Student: The target is a PYD and CARD domain containing protein from Sparidae, the sea breams. Where does the nanobody sit on it?

Target sequence: MPPKTIKRAIKNCLENLPEKDFKKFCDALISDAGIATSRVENKDYLEVTNVIVSNFGEAKALDVVIELLEDIGCKDKADALVAETKELTSKAGSSRSAGASAGTDRVTPKADGGHFVDKHKVQLIQRVKSIAQILDQLLTKKVINQETYDHIRALRPPQEQMRELYSFLNAPACKDIFYEILVENQKYLIDDLKKNE

Starting nanobody: EVQLVESGGGVVQPGRSLRLSCAASGFHIKFFTMHWVRQAPGKGLEWIGNIEFLGATDYNPSLKSLVTISRDDSTNTLYLQMNSLRAEDTAIYYCARQDNYYNYKDYWGKGTLVTVSS

Computed backbone of the complex, before any changes:
Amino acid sequence: MPPKTIKRAIKNCLENLPEKDFKKFCDALISDAGIATSRVENKDYLEVTNVIVSNFGEAKALDVVIELLEDIGCKDKADALVAETKELTSKAGSSRSAGASAGTDRVTPKADGGHFVDKHKVQLIQRVKSIAQILDQLLTKKVINQETYDHIRALRPPQEQMRELYSFLNAPACKDIFYEILVENQKYLIDDLKKNE
Amino acid sequence: EVQLVESGGGVVQPGRSLRLSCAASGFHIKFFTMHWVRQAPGKGLEWIGNIEFLGATDYNPSLKSLVTISRDDSTNTLYLQMNSLRAEDTAIYYCARQDNYYNYKDYWGKGTLVTVSS
Repeated sequence: MPPKTIKRAIKNCLENLPEKDFKKFCDALISDAGIATSRVENKDYLEVTNVIVSNFGEAKALDVVIELLEDIGCKDKADALVAETKELTSKAGSSRSAGASAGTDRVTPKADGGHFVDKHKVQLIQRVKSIAQILDQLLTKKVINQETYDHIRALRPPQEQMRELYSFLNAPACKDIFYEILVENQKYLIDDLKKNE
Repeated sequence: EVQLVESGGGVVQPGRSLRLSCAASGFHIKFFTMHWVRQAPGKGLEWIGNIEFLGATDYNPSLKSLVTISRDDSTNTLYLQMNSLRAEDTAIYYCARQDNYYNYKDYWGKGTLVTVSS
């Protein structure tokens, strides 16, 4: 009976809401949490769970659901959800479902025929050792937000953190910033990769 | 339907403090990362800082000692406290909402002008 993942806990919670409360919850998602009506209207608890998790990330999704349940007067359900997920939230890297990202990096063309970080993606994923420092700087420079930072930091091993980070580096400007951070923090690795071009 | 309205700008003497407000409607700010950004005359946008979904704040390192971002969930209002104002702080100040999925700033206020002059 205890849920194995945060996503499953949310799913079970929403499934067990009376229809009236589920409608209130969805209305609050639209009005307060900024979810488009079309993503929630006439959707069942499975679809709404998927929308929440994809929109906020699994860790943040839990806090959003708890807050919304309290806002609509369903504190008993919110408290139950907190209790059910207590062990899950105390474990770092509790969900593997985030690692099932599409993974296909879509290289944005630049005038110079491709970005260094894309050309060396496999080597960077395998060889970068201090990703926490890189993530800190990406957050500071607003390439990623706190939710993305927390999501990536929760992944294990560091190679998965790198793979997931690439899914958020779609703009050439973001890749430029990432490259600059790598040069500052991983100079030997960057110099080595340049020699093998 | 989403709307952000900044207020509290005006003319202020150097060395003084000023608090700007950003009233939100059409959503609740506690569920979003909210930003303050400014634009000095003839210059580009400069990021000031943000307040995250759960209340953590982050700041432009060059401004960190001079500014504080807060919010009041009961009034759905974002605040920017600025201290020790300088002439270079003269700018239009904007609040902006960050989209939770795409991480770009999807809604902006019209801005409020702060002029720091003797």

Tutor: On a helical surface mixing hydrophobic and acidic residues. Every structure and change in binding here is computed, not measured. Numbering runs sequentially along each chain, without an antibody scheme.

In the binder's CDR1 loop, Phe31 lies against target Asp32, Ala33, Val64, Glu67 and Leu68, while Lys30 forms salt bridges with target Glu67 and Asp71. CDR2 covers target Asp63 and Val64, and CDR3 meets target Ser54, Asn55 and Phe56.

Student: How does Lys30→Arg/Glu52→Lys rate as a modification to the binder?

Tutor: Very harmful, by the prediction. Lys30 bridges two target carboxylates, whereas Glu52 has no stable target contact. Arginine keeps the positive charge, but the candidate cannot be placed reliably, so its contacts are unknown.

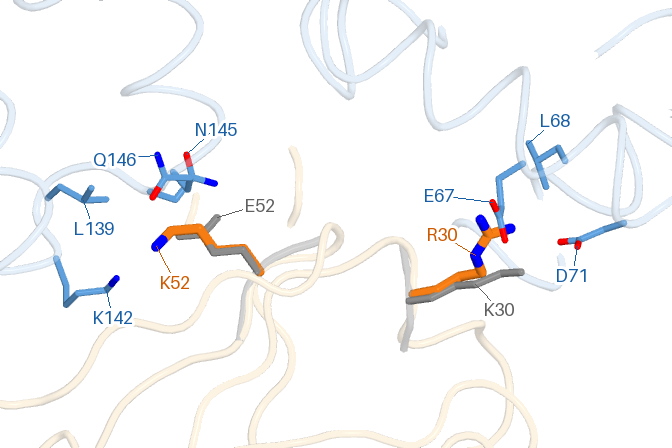
Lys30→Arg/Glu52→Lys overlaid on the earlier pose, with old side chains gray, new ones orange, and target residues, including Glu67, Asp71 and Lys142, blue. These views use one predicted model apiece and draw its polar contacts as dashes; the text follows the consensus of the predictions, so the two can differ.

Student: I wonder whether Glu52→Phe/Asn100→Ser makes a weaker binder.

Tutor: Yes, a far weaker one is predicted. Asn100 rests against target Phe56, which the shorter serine might not reach, and position 52 trades a charge for a bulky ring. No dependable pose emerges to check either effect.

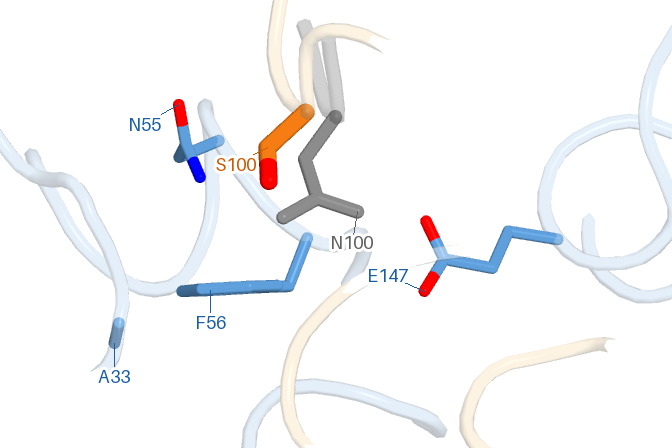
Asn100→Ser overlaid on the earlier pose, near target Asn55 and Phe56.

Student: Is Asn103→Gly/Lys105→Phe likely to gain or lose affinity?

Tutor: It is predicted to gain, and becomes the working design. Neither CDR3 position holds a steady target contact before or after, so contacts don't explain this. The binder sits differently, perhaps because glycine lets the loop take another shape.

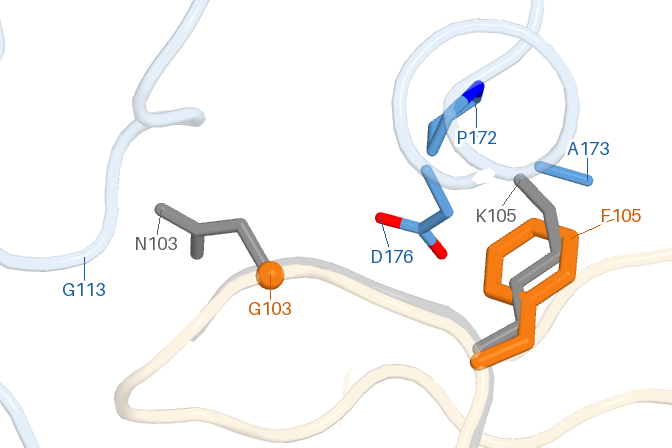
Asn103→Gly/Lys105→Phe near target Pro172, Ala173 and Asp176, with the old binder overlaid on the new pose.

Student: Does Ala56→His/Tyr101→Gln do anything to binding at all?

Tutor: Yes, it strengthens predicted binding, and both mutations are carried forward. Tyr101 leans on target Ser54 and Asn55. In a changed pose, Gln101 touches Asn55 and adds a hydrogen bond between their backbones, so a slimmer side chain may let the main chains approach. Position 56 has no lasting contact either way, though it could still contribute.

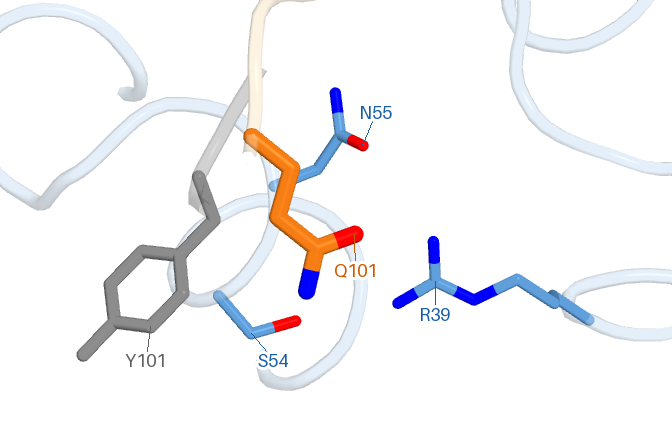
Tyr101→Gln beside target Arg39, Ser54 and Asn55.

Student: Is Phe32→His/Phe105→Gln worse at binding than the working design?

Tutor: Yes, it is computed to be far worse. In the working design, Phe32 covers target Ala33 and Phe105 just grazes target Asn170. Both replacements are more polar and may sacrifice hydrophobic packing, but the candidate's placement is too uncertain to tell.

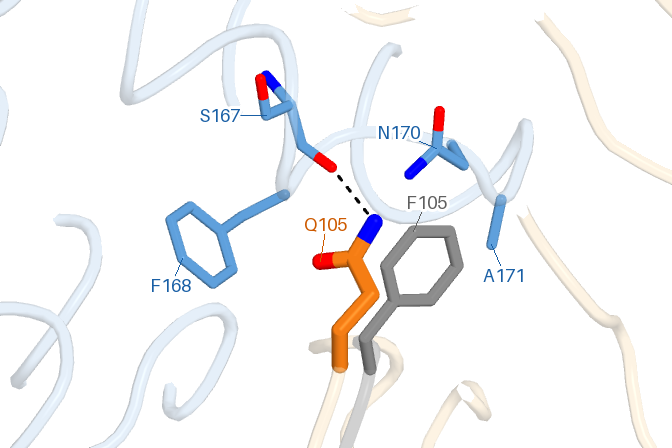
Phe105→Gln with target Ser167, Phe168, Asn170 and Ala171.

Student: How would you rate Glu52→Arg/Leu54→Gly?

Tutor: Severely harmful, the prediction suggests. Glycine removes the side chain that lies against target Asp63, while arginine reverses a charge at a position without a steady target partner. With no trustworthy pose, the blame cannot be divided.

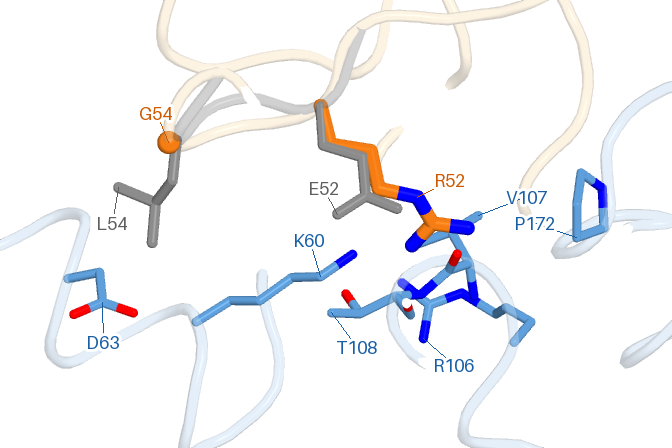
Glu52→Arg/Leu54→Gly overlaid on the earlier pose, near target Lys60, Asp63 and Arg106.

Student: Might Lys30→Arg/Tyr102→Thr make this a weaker binder?

Tutor: Yes, it is expected to be much weaker. Tyr102 has no consistent contact, but Lys30 pairs with target Glu67 and Asp71, where arginine's broad, flat tip may fit less well. Like the earlier Arg30 candidate, this one lacks a reliable pose, though neither tests arginine alone.

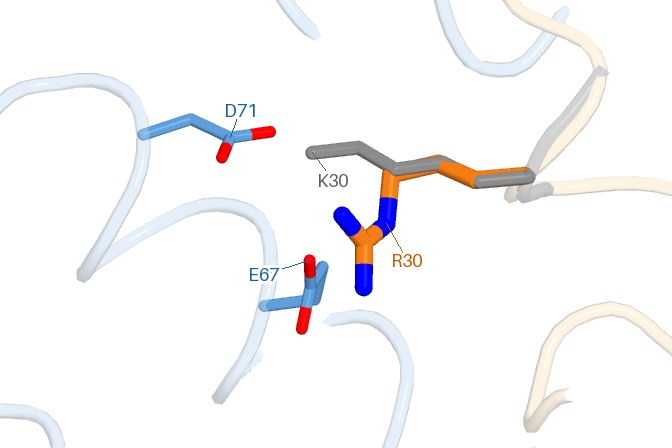
Lys30→Arg overlaid on the earlier pose, beside target Glu67 and Asp71.

Student: Should Phe31→Tyr/Asp58→Gly gain or lose affinity?

Tutor: It is expected to lose affinity. Tyr31 keeps the phenylalanine's packing partners and adds a hydrogen bond to target Asp71 as the pose shifts. That bond may not repay the cost of stripping water from the hydroxyl. Alternatively, glycine may loosen CDR2, although position 58 engages the target in neither form.

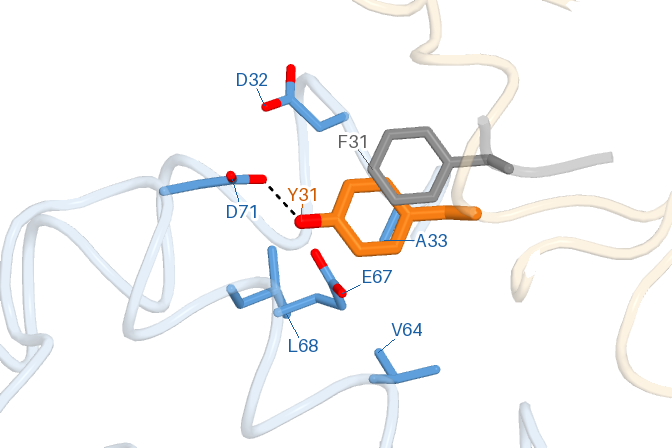
Phe31→Tyr among target Asp32, Ala33, Val64, Glu67, Leu68 and Asp71.

Student: Does Leu54→Gln/Phe105→Tyr affect binding?

Tutor: Yes, it greatly weakens modelled binding. Position 54 exchanges packing against target Asp63 for a hydrogen bond to it, and position 105 loses its faint touch on target Asn170. The binder shifts, and its Lys30 stops packing against target Glu67. The new bond seems poor compensation for the lost fit.

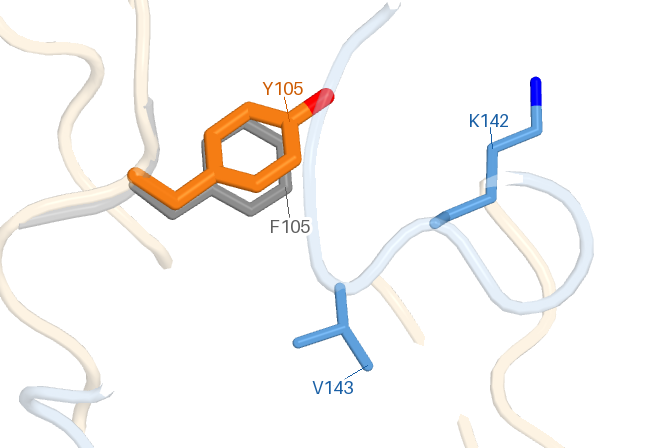
Phe105→Tyr near target Lys142 and Val143, with the old binder overlaid on the new pose.

Student: Does Glu52→Asn/Phe53→Leu bind worse than the working design?

Tutor: Yes, far worse in the prediction. Phe53 spreads across target Lys60, Asp63 and Val64, and leucine, though hydrophobic, lacks its flat face. No convincing pose is found, and losing Glu52 could matter too.

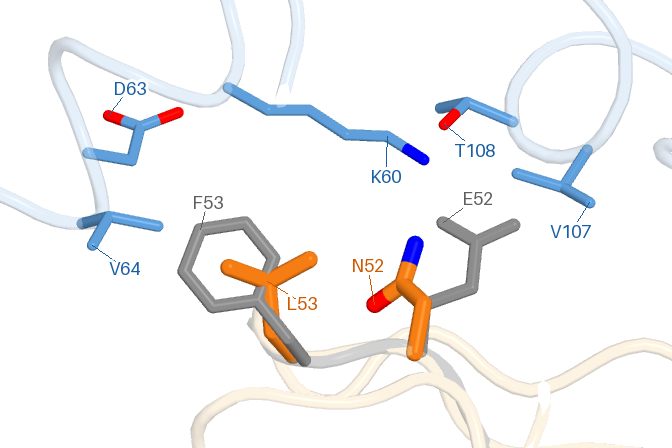
Glu52→Asn/Phe53→Leu overlaid on the earlier pose, near target Lys60, Asp63 and Val64.

Student: How does His28→Lys/Leu54→Lys rate?

Tutor: Beneficial, as predicted binding goes, and both lysines join the working design. Lys28 keeps the histidine's packing and backbone hydrogen bond with target Asp32. Lys54 lies against target Asp63 as leucine does, and adds a salt bridge to it. A hydrocarbon stem with a positive tip plausibly suits that spot, but the pose also changes and neither mutation is tested alone.

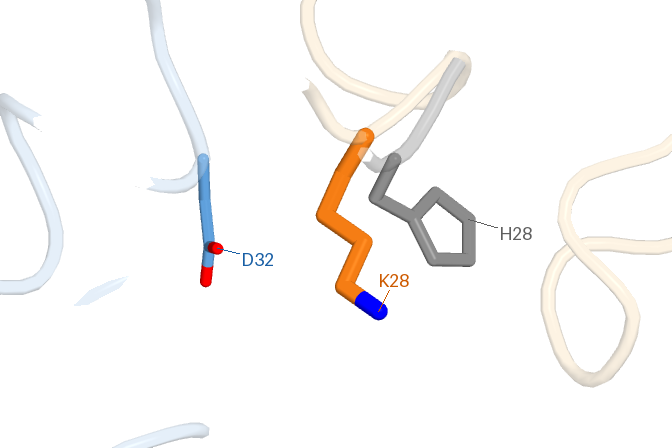
His28→Lys beside target Asp32.

Student: Could you tell me whether Phe27→Met/Tyr102→Arg weakens the binder?

Tutor: Yes, it is predicted to be weaker. Either residue at 27 only brushes target Ser31 and Asp32, and neither at 102 finds a steady partner. The pose shifts, but the contacts offer no explanation.

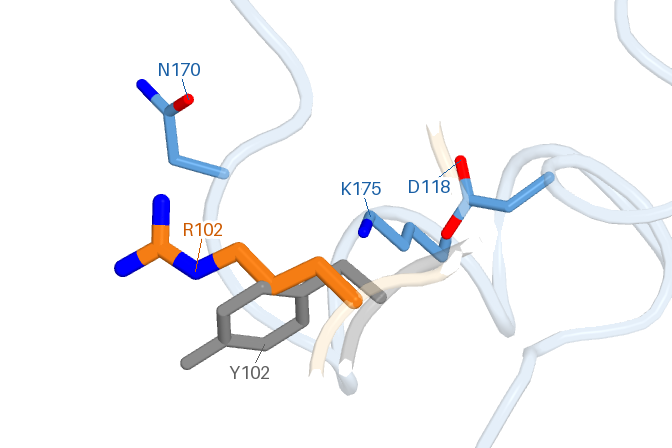
Tyr102→Arg near target Asp118, Asn170 and Lys175, with the old binder overlaid on the new pose.

Student: Which way is affinity likely to go with Phe53→Lys/Asn100→Tyr?

Tutor: Sharply down, by the computation. Asn100 now touches target Phe56 and hydrogen-bonds to target Lys60, a niche where tyrosine may be too large. Lysine at 53 would replace the ring over target Val64 and could repel target Lys60. Both ideas are inferences, since the candidate has no credible placement.

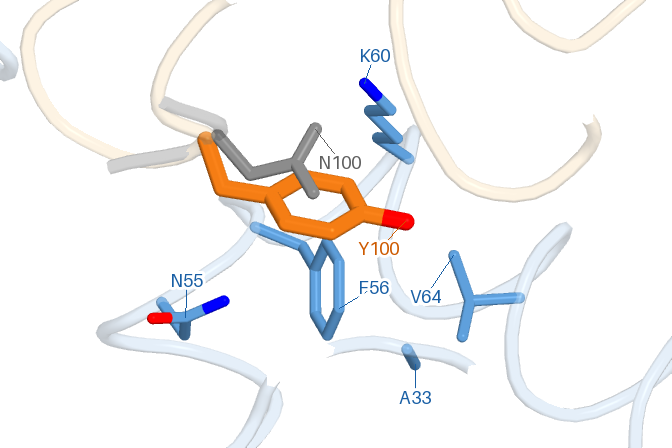
Asn100→Tyr overlaid on the earlier pose, near target Phe56, Lys60 and Val64.

Student: Does Lys54→Asp/Tyr107→Gly make any difference?

Tutor: Yes, predicted binding is far weaker. Lys54's packing and salt bridge with target Asp63 disappear, and Asp54 has no stable contact in the altered pose, as might follow from two acids repelling. Position 107 lacks steady target contact before and after, but its ring could support the nanobody itself.

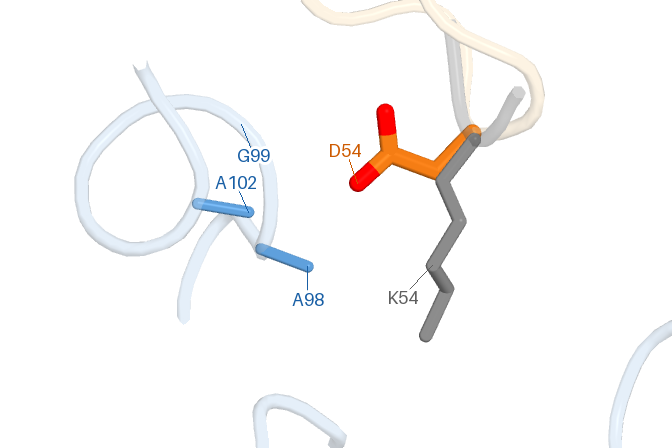
Lys54→Asp near target Ala98, Gly99 and Ala102, with the old binder overlaid on the new pose.

Student: Is Asn100→Glu/Tyr102→Glu worse than the working design?

Tutor: Yes, it is modelled as much worse. Glu100 stays against target Phe56 and turns the hydrogen bond with target Lys60 into a salt bridge, while position 102 remains unengaged. Those contacts don't account for the loss. The pose shifts, and two more negative charges may be costly near a largely acidic site.

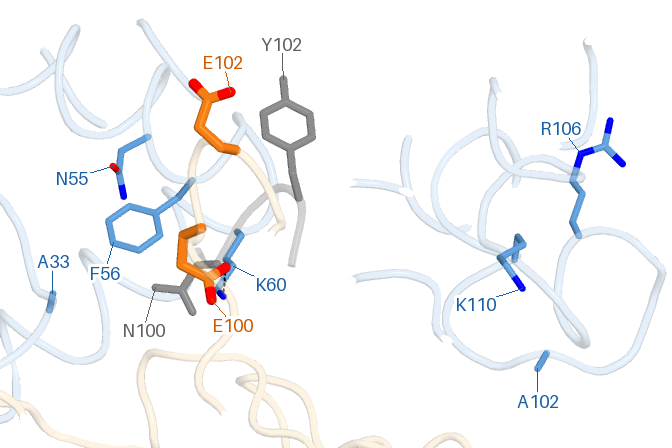
Asn100→Glu/Tyr102→Glu with target Phe56, Lys60, Arg106 and Lys110.

Student: What is your rating of Gln101→Pro/Phe105→Leu?

Tutor: Harmful to predicted binding. Gln101 here contacts target Ser54 and Asn55, with the backbone hydrogen bond to Asn55. Pro101 keeps only the packing on Asn55 in a shifted pose, perhaps because proline lacks a backbone NH and constrains the loop. Neither residue at 105 makes a lasting contact.

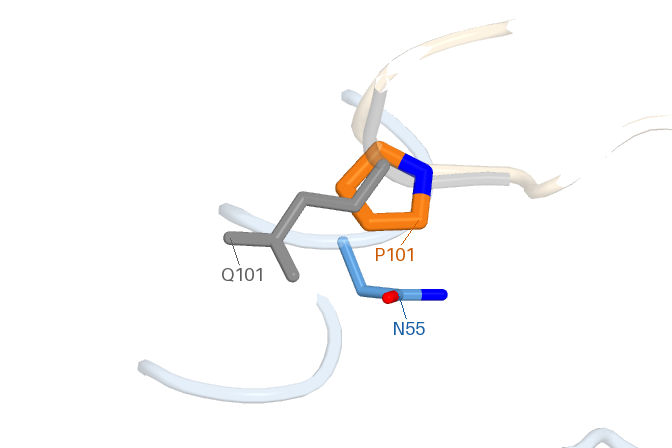
Gln101→Pro beside target Asn55, with the old binder overlaid on the new pose.

Student: I wonder whether Asn100→Leu/Gln101→Lys gives a weaker binder.

Tutor: Yes, far weaker in the model. Leu100 still meets target Phe56, but its side chain cannot hydrogen-bond to target Lys60. As the pose shifts, Lys101 gives up the contacts with target Ser54 and Asn55 and lies near target Arg39, where like charges probably repel.

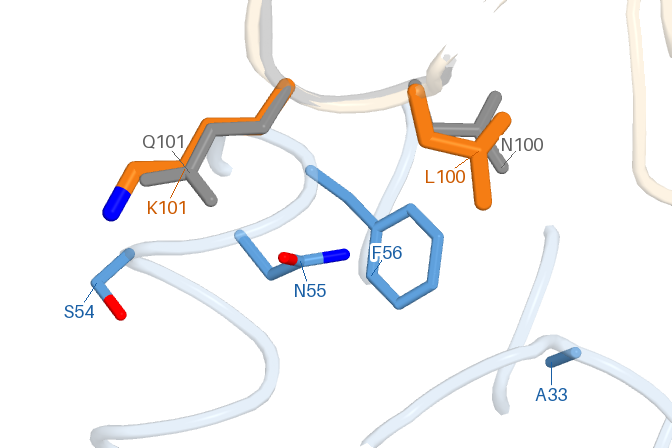
Asn100→Leu/Gln101→Lys near target Ser54, Asn55 and Phe56, with the old binder overlaid on the new pose.

Student: Which design is best overall?

Tutor: The one carrying His28→Lys/Leu54→Lys/Ala56→His/Tyr101→Gln/Asn103→Gly/Lys105→Phe. It is predicted to bind far better than the start, with a confidently modelled interface that also brings its framework Leu45 against target Cys174.

Its sequence: EVQLVESGGGVVQPGRSLRLSCAASGFKIKFFTMHWVRQAPGKGLEWIGNIEFKGHTDYNPSLKSLVTISRDDSTNTLYLQMNSLRAEDTAIYYCARQDNQYGYFDYWGKGTLVTVSS

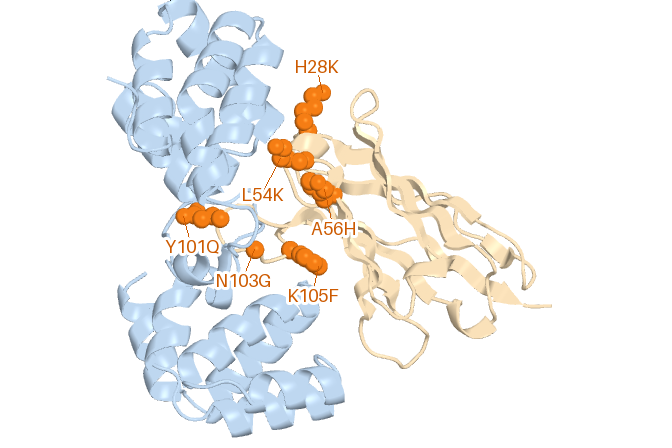
The whole final complex, with the target pale blue, the binder pale orange, and side chains that differ from the start as orange spheres.

Student: So what does this target want from a binder?

Tutor: The predictions favor an aromatic core flanked by lysines. Binder Phe31, Phe32 and Phe53 cover the patch around target Ala33, Val64 and Leu68. Lys30 pairs with target Glu67 and Asp71, and Lys54 with target Asp63. Neutral amides suit CDR3, where Asn100 meets target Phe56 and Lys60, and Gln101 bonds through its backbone to target Asn55, as binder position 28 does to target Asp32.

They disfavor an acid at binder position 54 or 100, lysine or proline at 101, arginine at 30, and replacing those phenylalanines. Every candidate altering binder Glu52 or Tyr102 also fares worse, so residues without steady contacts are not automatically free to change. Because the mutations come in pairs, each single-position preference remains an inference.